# A nanobody against a Camelina 14-3-3 protein

The target was a 110-residue sequence from the 14-3-3-like protein GF14 iota isoform X1 of Camelina sativa. Its site was largely helical, with a hydrophobic patch set among charged and polar side chains.

Target sequence: MSSSGSDKERETFVYMTKLSEQAERYDEMVETMKKVARVNSELTVEERNRLSVGYKNVIRARRASWKIMSSIKQNEECKGNESNVKHIKGYRQKVEDELANICQDILKPH

Starting nanobody: QVQLQESGGGLVQAGGSLRLSCAASGSIDRIALMGWYRQAPGKQREFVAISRRSGTDYAGSVKGRFTISRDNAKNTVYLQMNSLEPEDTAVYYCNVLAEIQFYWGQGTQVTVSA

The predicted pose of the binder on its target:
């Protein structure tokens, strides 16, 4: 006896991942697609491909942020602003930790 | 460019222990993620253990027997493998996320004889 409530919930999550993809809200896209996986244990080939696209985009965004902060850090070093350099290092580490979380999701699928 | 050097593999009898090491060298000061994967003959590479600042996680088949640890000062990750079983026989690979890039080691053979 399949649960029609669970099937409806899954269909809603799949639709929402398509919406968030079209809206280029990739963090939400990935999180919603993980909800699809938690409702049922298997993703279709299309769903796995969509999740892969989402992950590629969230990784790209974090890498871009890291590079921007590294450029700003270099400028602050040239000015001798040691306090700002320390702040930028902390912020880069936060982005690096976000990347690690994303990569753990990929390396240990749900 | 980061290079990874695994060591500590070898032949051991069932019930024994091994400790694997994976040392990262190069100009990278921080590693946000360290992990171990393994590939047995004829099988796909599978997850073993992963370590992040927020914690660690293990594959169900090794939980309670294997312990991942890290020495951030040496940029080295370890895998302590206890109560080894023949099913643990595989090539073990380390991987790291150093700043924004992934790196994989070349692997070290672990062979567990009955």

All structures and outcomes came from computer models rather than measurements. Residues were numbered sequentially along each chain, not by an antibody scheme.

## Trial 1. Positions 97 and 102

The first trial paired two CDR3 mutations, L to F at position 97 and F to E at position 102. The leucine had touched target L99 and A100, and the phenylalanine target C103 and L107. Swapped into the starting design, the pair impaired predicted binding and was dropped. The variant could not be placed reliably on the target. A charge facing hydrophobic residues was a plausible cause, though the mutations were not separated here.

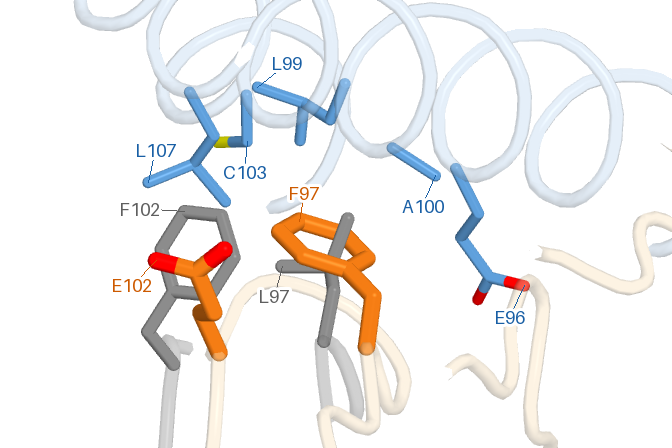
L to F at position 97 and F to E at position 102, with old side chains gray, new ones orange, and target E96, L99, A100, C103 and L107 blue. These views use one predicted model apiece and draw its polar contacts as dashes; a bond that most other predictions lack is treated as absent in the text.

## Trial 2. Positions 30 and 57

R to Y at position 30, in CDR1, accompanied D to E at position 57, in CDR2. The arginine had paired with target E96 while lying near the like-charged R92; the aspartate had paired with target K108. Once both were introduced, the modeled interaction strengthened, and this variant became the running best.

Y30 lay against target Q93, E96 and D97, hydrogen-bonding to the last. E57 kept the salt bridge and added a hydrogen bond to target Q104. Relief of charge repulsion and the longer acid's reach may each have helped.

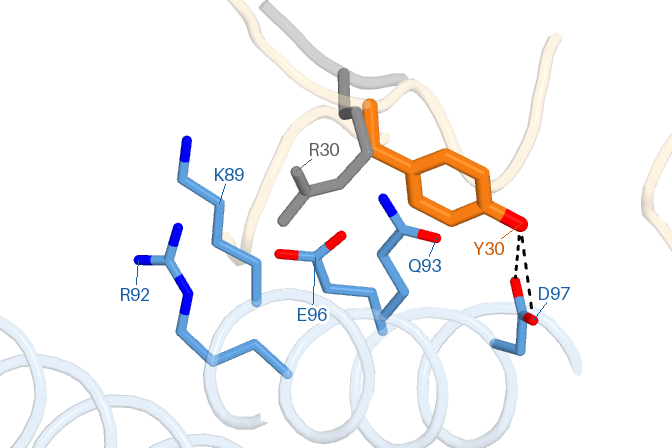
R to Y at position 30, beside target K89, R92, Q93, E96 and D97.

## Trial 3. Positions 100 and 102

CDR3 received I to Y at position 100 and F to V at position 102. The isoleucine had nestled among target R63, W66, K67 and L99, while the phenylalanine covered target C103 and L107. Computed against the running best, the outcome was strongly negative for binding. No dependable pose emerged, so crowding by tyrosine and lost coverage with valine remained conjectures.

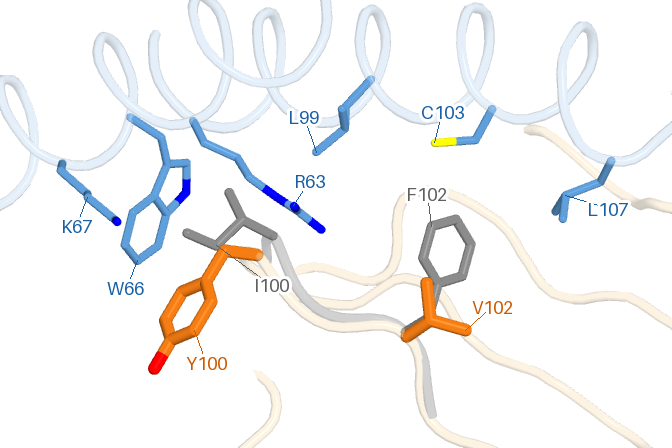
I to Y at position 100 and F to V at position 102, laid onto the earlier design's pose beside target R63, W66, K67, L99, C103 and L107.

## Trial 4. Position 95

N to Y at position 95 enlarged a CDR3 residue that only grazed target L107. When it entered the running best, predicted binding held steady. The ring made fuller contact with that leucine, apparently to little benefit, and asparagine was retained.

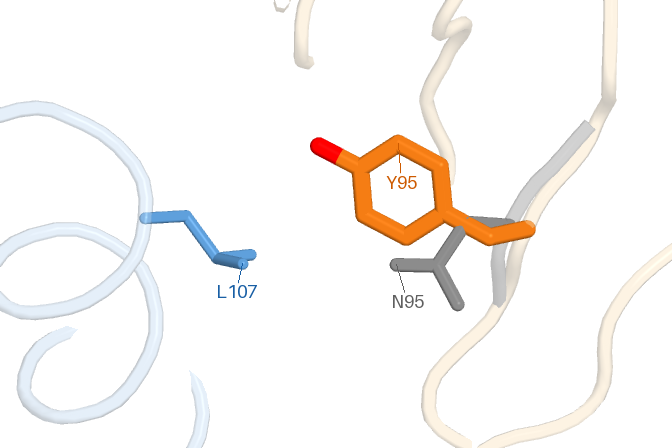
N to Y at position 95, beside target L107.

## Trial 5. Position 54

In CDR2, S to A at position 54 replaced a serine that hydrogen-bonded to target N101. As modeled, the mutation appeared to leave binding unaffected, and it was not kept. Alanine made no lasting contact, suggesting that the bond was dispensable.

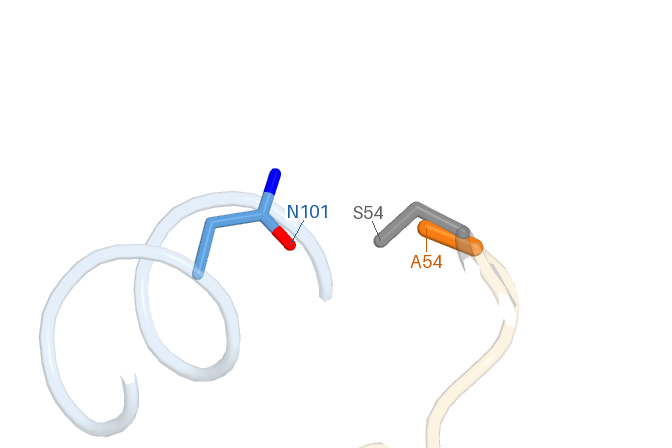
S to A at position 54, beside target N101.

## Trial 6. Position 53

R to G at position 53 removed a CDR2 side chain that leaned on target D97 and formed a salt bridge with it. Placed in the running best, glycine impaired predicted binding. It made no stable contact, and neighboring binder R52 lost its packing against target A100 and N101. Both the missing side chain and a more flexible loop could have contributed.

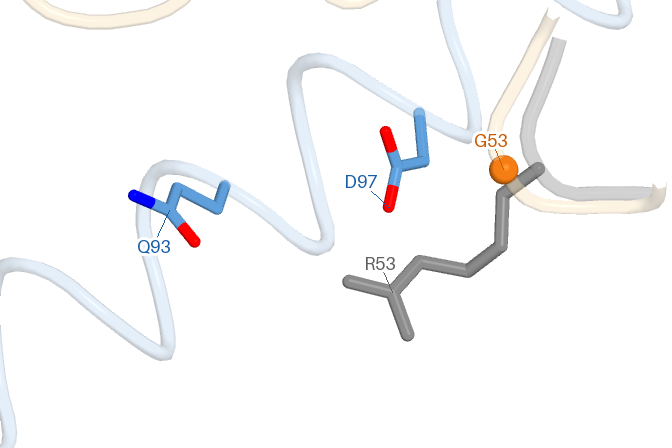
R to G at position 53, beside target Q93 and D97.

## Trial 7. Position 30

Y to L at position 30 exchanged the ring that spanned target Q93, E96 and D97 for an aliphatic group. Once leucine was introduced, the computed interaction weakened sharply, and no trustworthy pose was found. A side chain unable to hydrogen-bond probably suited this polar, acidic surface poorly.

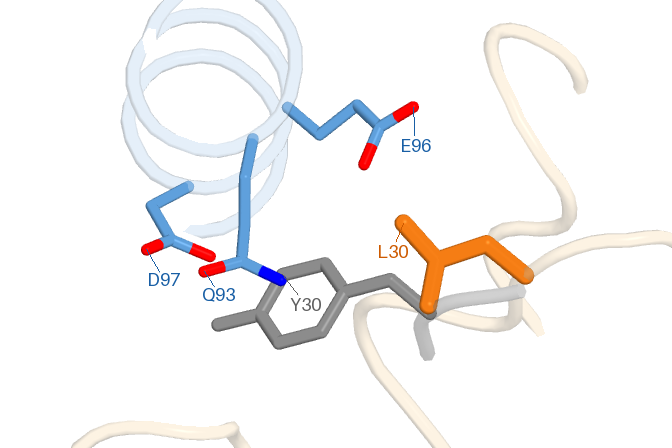
Y to L at position 30, beside target Q93, E96 and D97.

## Trial 8. Position 100

I to V at position 100 shortened the residue touching target R63, W66, K67 and L99. Against the running best, the computed outcome was flat, and isoleucine stayed. Valine lost target K67 but preserved the other contacts, including a backbone hydrogen bond to R63, so the extra carbon seemed unnecessary.

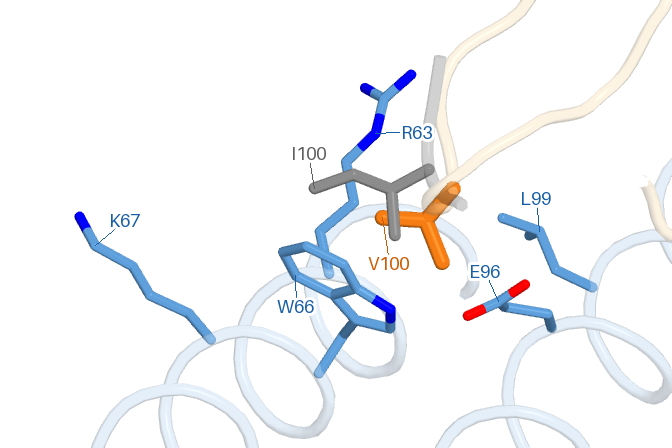
I to V at position 100, beside target R63, W66, K67, E96 and L99.

## Trial 9. Position 98

A to V at position 98 altered a CDR3 residue with no persistent target contact. When it was introduced, predicted binding improved, and the mutation was carried forward. Valine also stayed clear of the target, while binder Y30 lost contact with target E96 and binder R53 lost its salt bridge. The contacts did not explain the gain; the branched side chain may have steadied the loop.

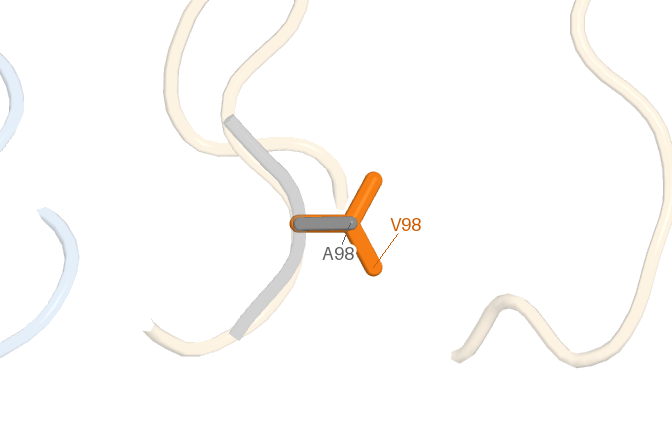
A to V at position 98, with no target residue near enough to draw.

## Trial 10. Position 95

N to I at position 95 replaced the asparagine at the edge of target L107. In the model, binding appeared unaffected, and the running best stood. Isoleucine likewise only brushed that leucine. Contacts gained elsewhere, including the salt bridge from binder R53 to target D97, brought no evident advantage.

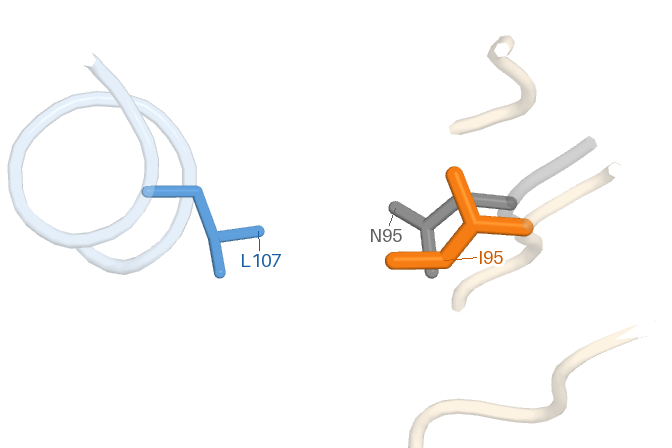
N to I at position 95, beside target L107.

## Trial 11. Position 30

Y to H at position 30 put a smaller ring where tyrosine touched target Q93 and D97. Swapped into the running best, histidine reduced predicted binding. It kept the hydrogen bond to target D97, but its packing shifted from that residue to E96. Together with the leucine result, this suggested that tyrosine's size and polar tip both mattered.

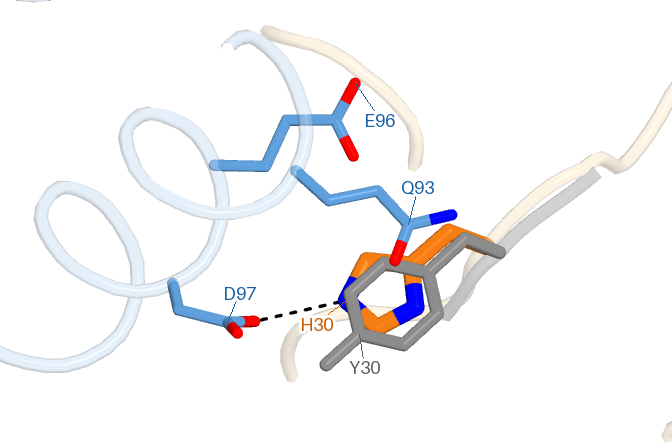
Y to H at position 30, beside target Q93, E96 and D97.

## Trial 12. Positions 53 and 99

R to S at position 53 came with E to Y at position 99, in CDR3. The arginine had rested on target D97, and the glutamate on target W66. Once both were in place, the modeled interaction weakened greatly. S53 scarcely reached its partner, whereas Y99 still met the tryptophan. Shortening residue 53 was a likely contributor, given trial 6, but a cost from tyrosine could not be excluded.

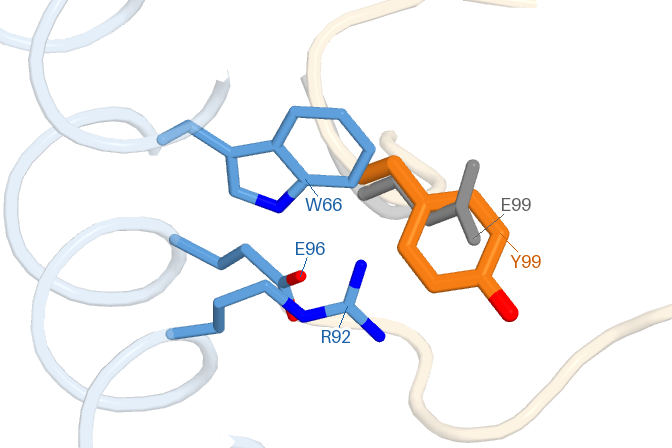
E to Y at position 99, beside target W66, R92 and E96.

## Trial 13. Position 97

L to F at position 97 was now made alone, replacing the leucine against target L99 and A100. The computed outcome was positive for binding, giving a new running best.

F97 kept both contacts and reached target C103, probably covering the hydrophobic patch more fully. Binder D29 also gained a salt bridge to target K89, although binder R52 and R53 lost some packing. The result pointed to glutamate at position 102 as the liability in trial 1, albeit in a different background.

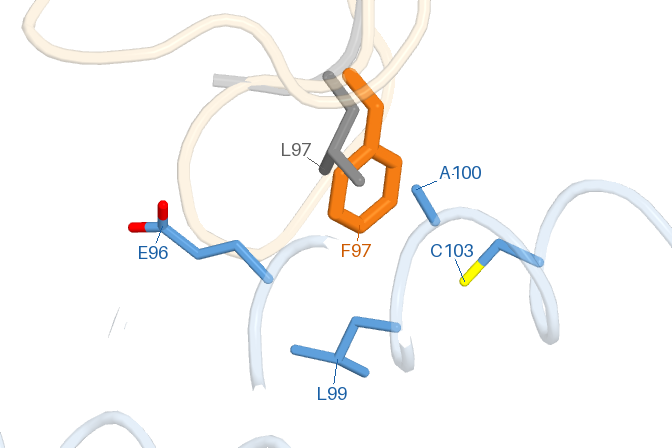
L to F at position 97, beside target E96, L99, A100 and C103.

## Trial 14. Positions 57 and 97

E to D at position 57 and F to L at position 97 restored two starting residues. The glutamate had paired with target K108, and the ring had covered target L99, A100 and C103. When both mutations were introduced, predicted binding declined. D57 kept the salt bridge and hydrogen-bonded to target Q104, whereas L97 fell short of target C103, making loss of the ring the likelier cause.

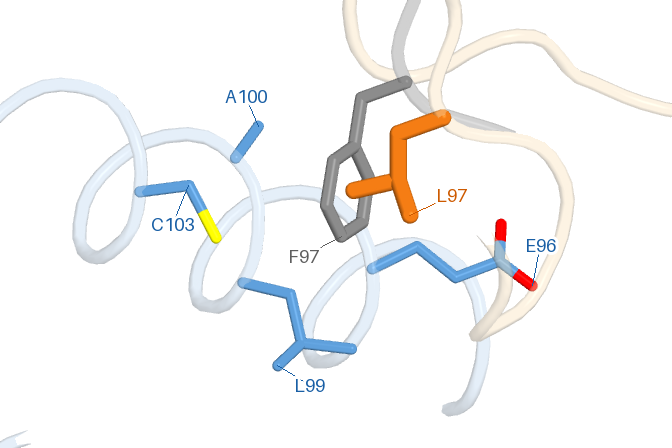
F to L at position 97, beside target E96, L99, A100 and C103.

## Trial 15. Positions 33 and 100

L to S at position 33, in CDR1, was combined with I to T at position 100. The leucine had touched target A100 and Q104, and the isoleucine target R63, W66 and L99. Modeled together, they appeared to leave binding unchanged, and neither was adopted. S33 made only glancing contact with target A100. T100 preserved isoleucine's contacts, probably because it shared the branched shape.

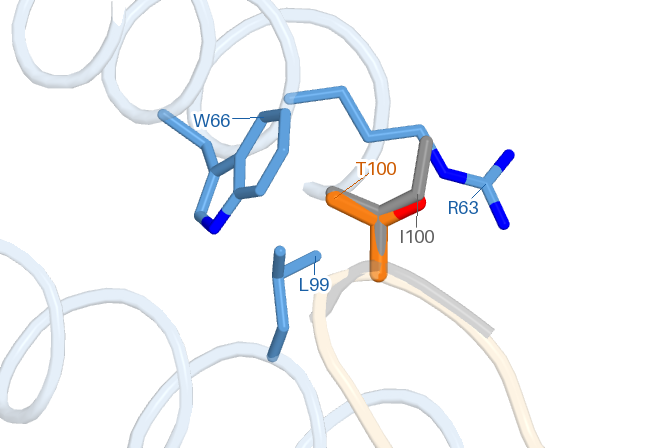
I to T at position 100, beside target R63, W66 and L99.

## Trial 16. Position 57

E to F at position 57 replaced the acidic partner of target K108. Substituted into the running best, phenylalanine impaired predicted binding and was discarded. It found no regular contact, and binder D29 also lost its bridge to target K89. The lysine evidently favored an opposite charge over a neutral ring.

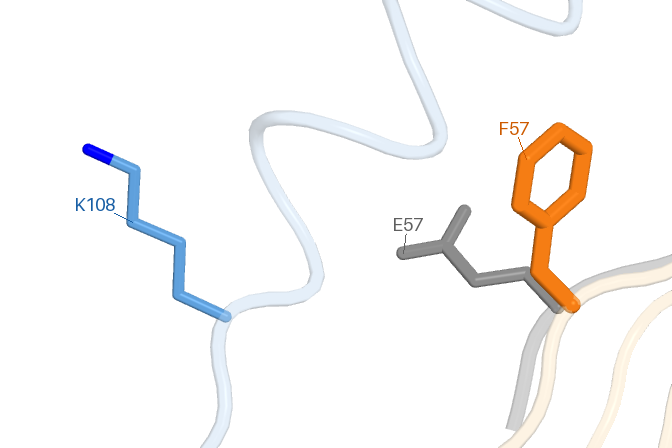
E to F at position 57, beside target K108.

## The resulting design and the target's preferences

The overall best came from trial 13 and was predicted to bind far better than the start, through a confidently modeled interface. It carried R to Y at position 30, D to E at position 57, L to F at position 97 and A to V at position 98.

Final nanobody: QVQLQESGGGLVQAGGSLRLSCAASGSIDYIALMGWYRQAPGKQREFVAISRRSGTEYAGSVKGRFTISRDNAKNTVYLQMNSLEPEDTAVYYCNVFVEIQFYWGQGTQVTVSA

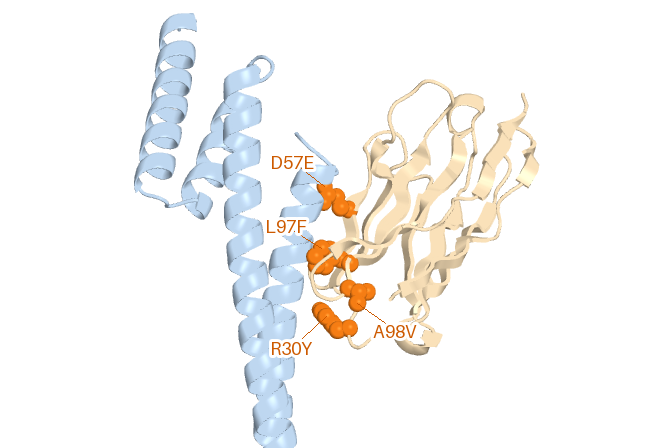
The final complex, with the target pale blue, the binder pale orange and side chains differing from the start as orange spheres.

The predictions favored a hydrophobic center, with binder F97 over target L99, A100 and C103, and binder F102 beside target C103 and L107. Position 100 accepted compact, branched I, V or T, and valine at position 98 helped without steady contact. Around this center, they favored tyrosine at position 30 and a long arginine at position 53, both facing target D97, and an acid at position 57 facing target K108. Binder positions 33, 54 and 95 tolerated the mutations tried.

The models argued against leucine or histidine at position 30, a very short residue at 53 and a neutral ring at 57. Less certainly, because the evidence came from paired mutations, they also disfavored tyrosine at 99 or 100 and giving up the ring at 102.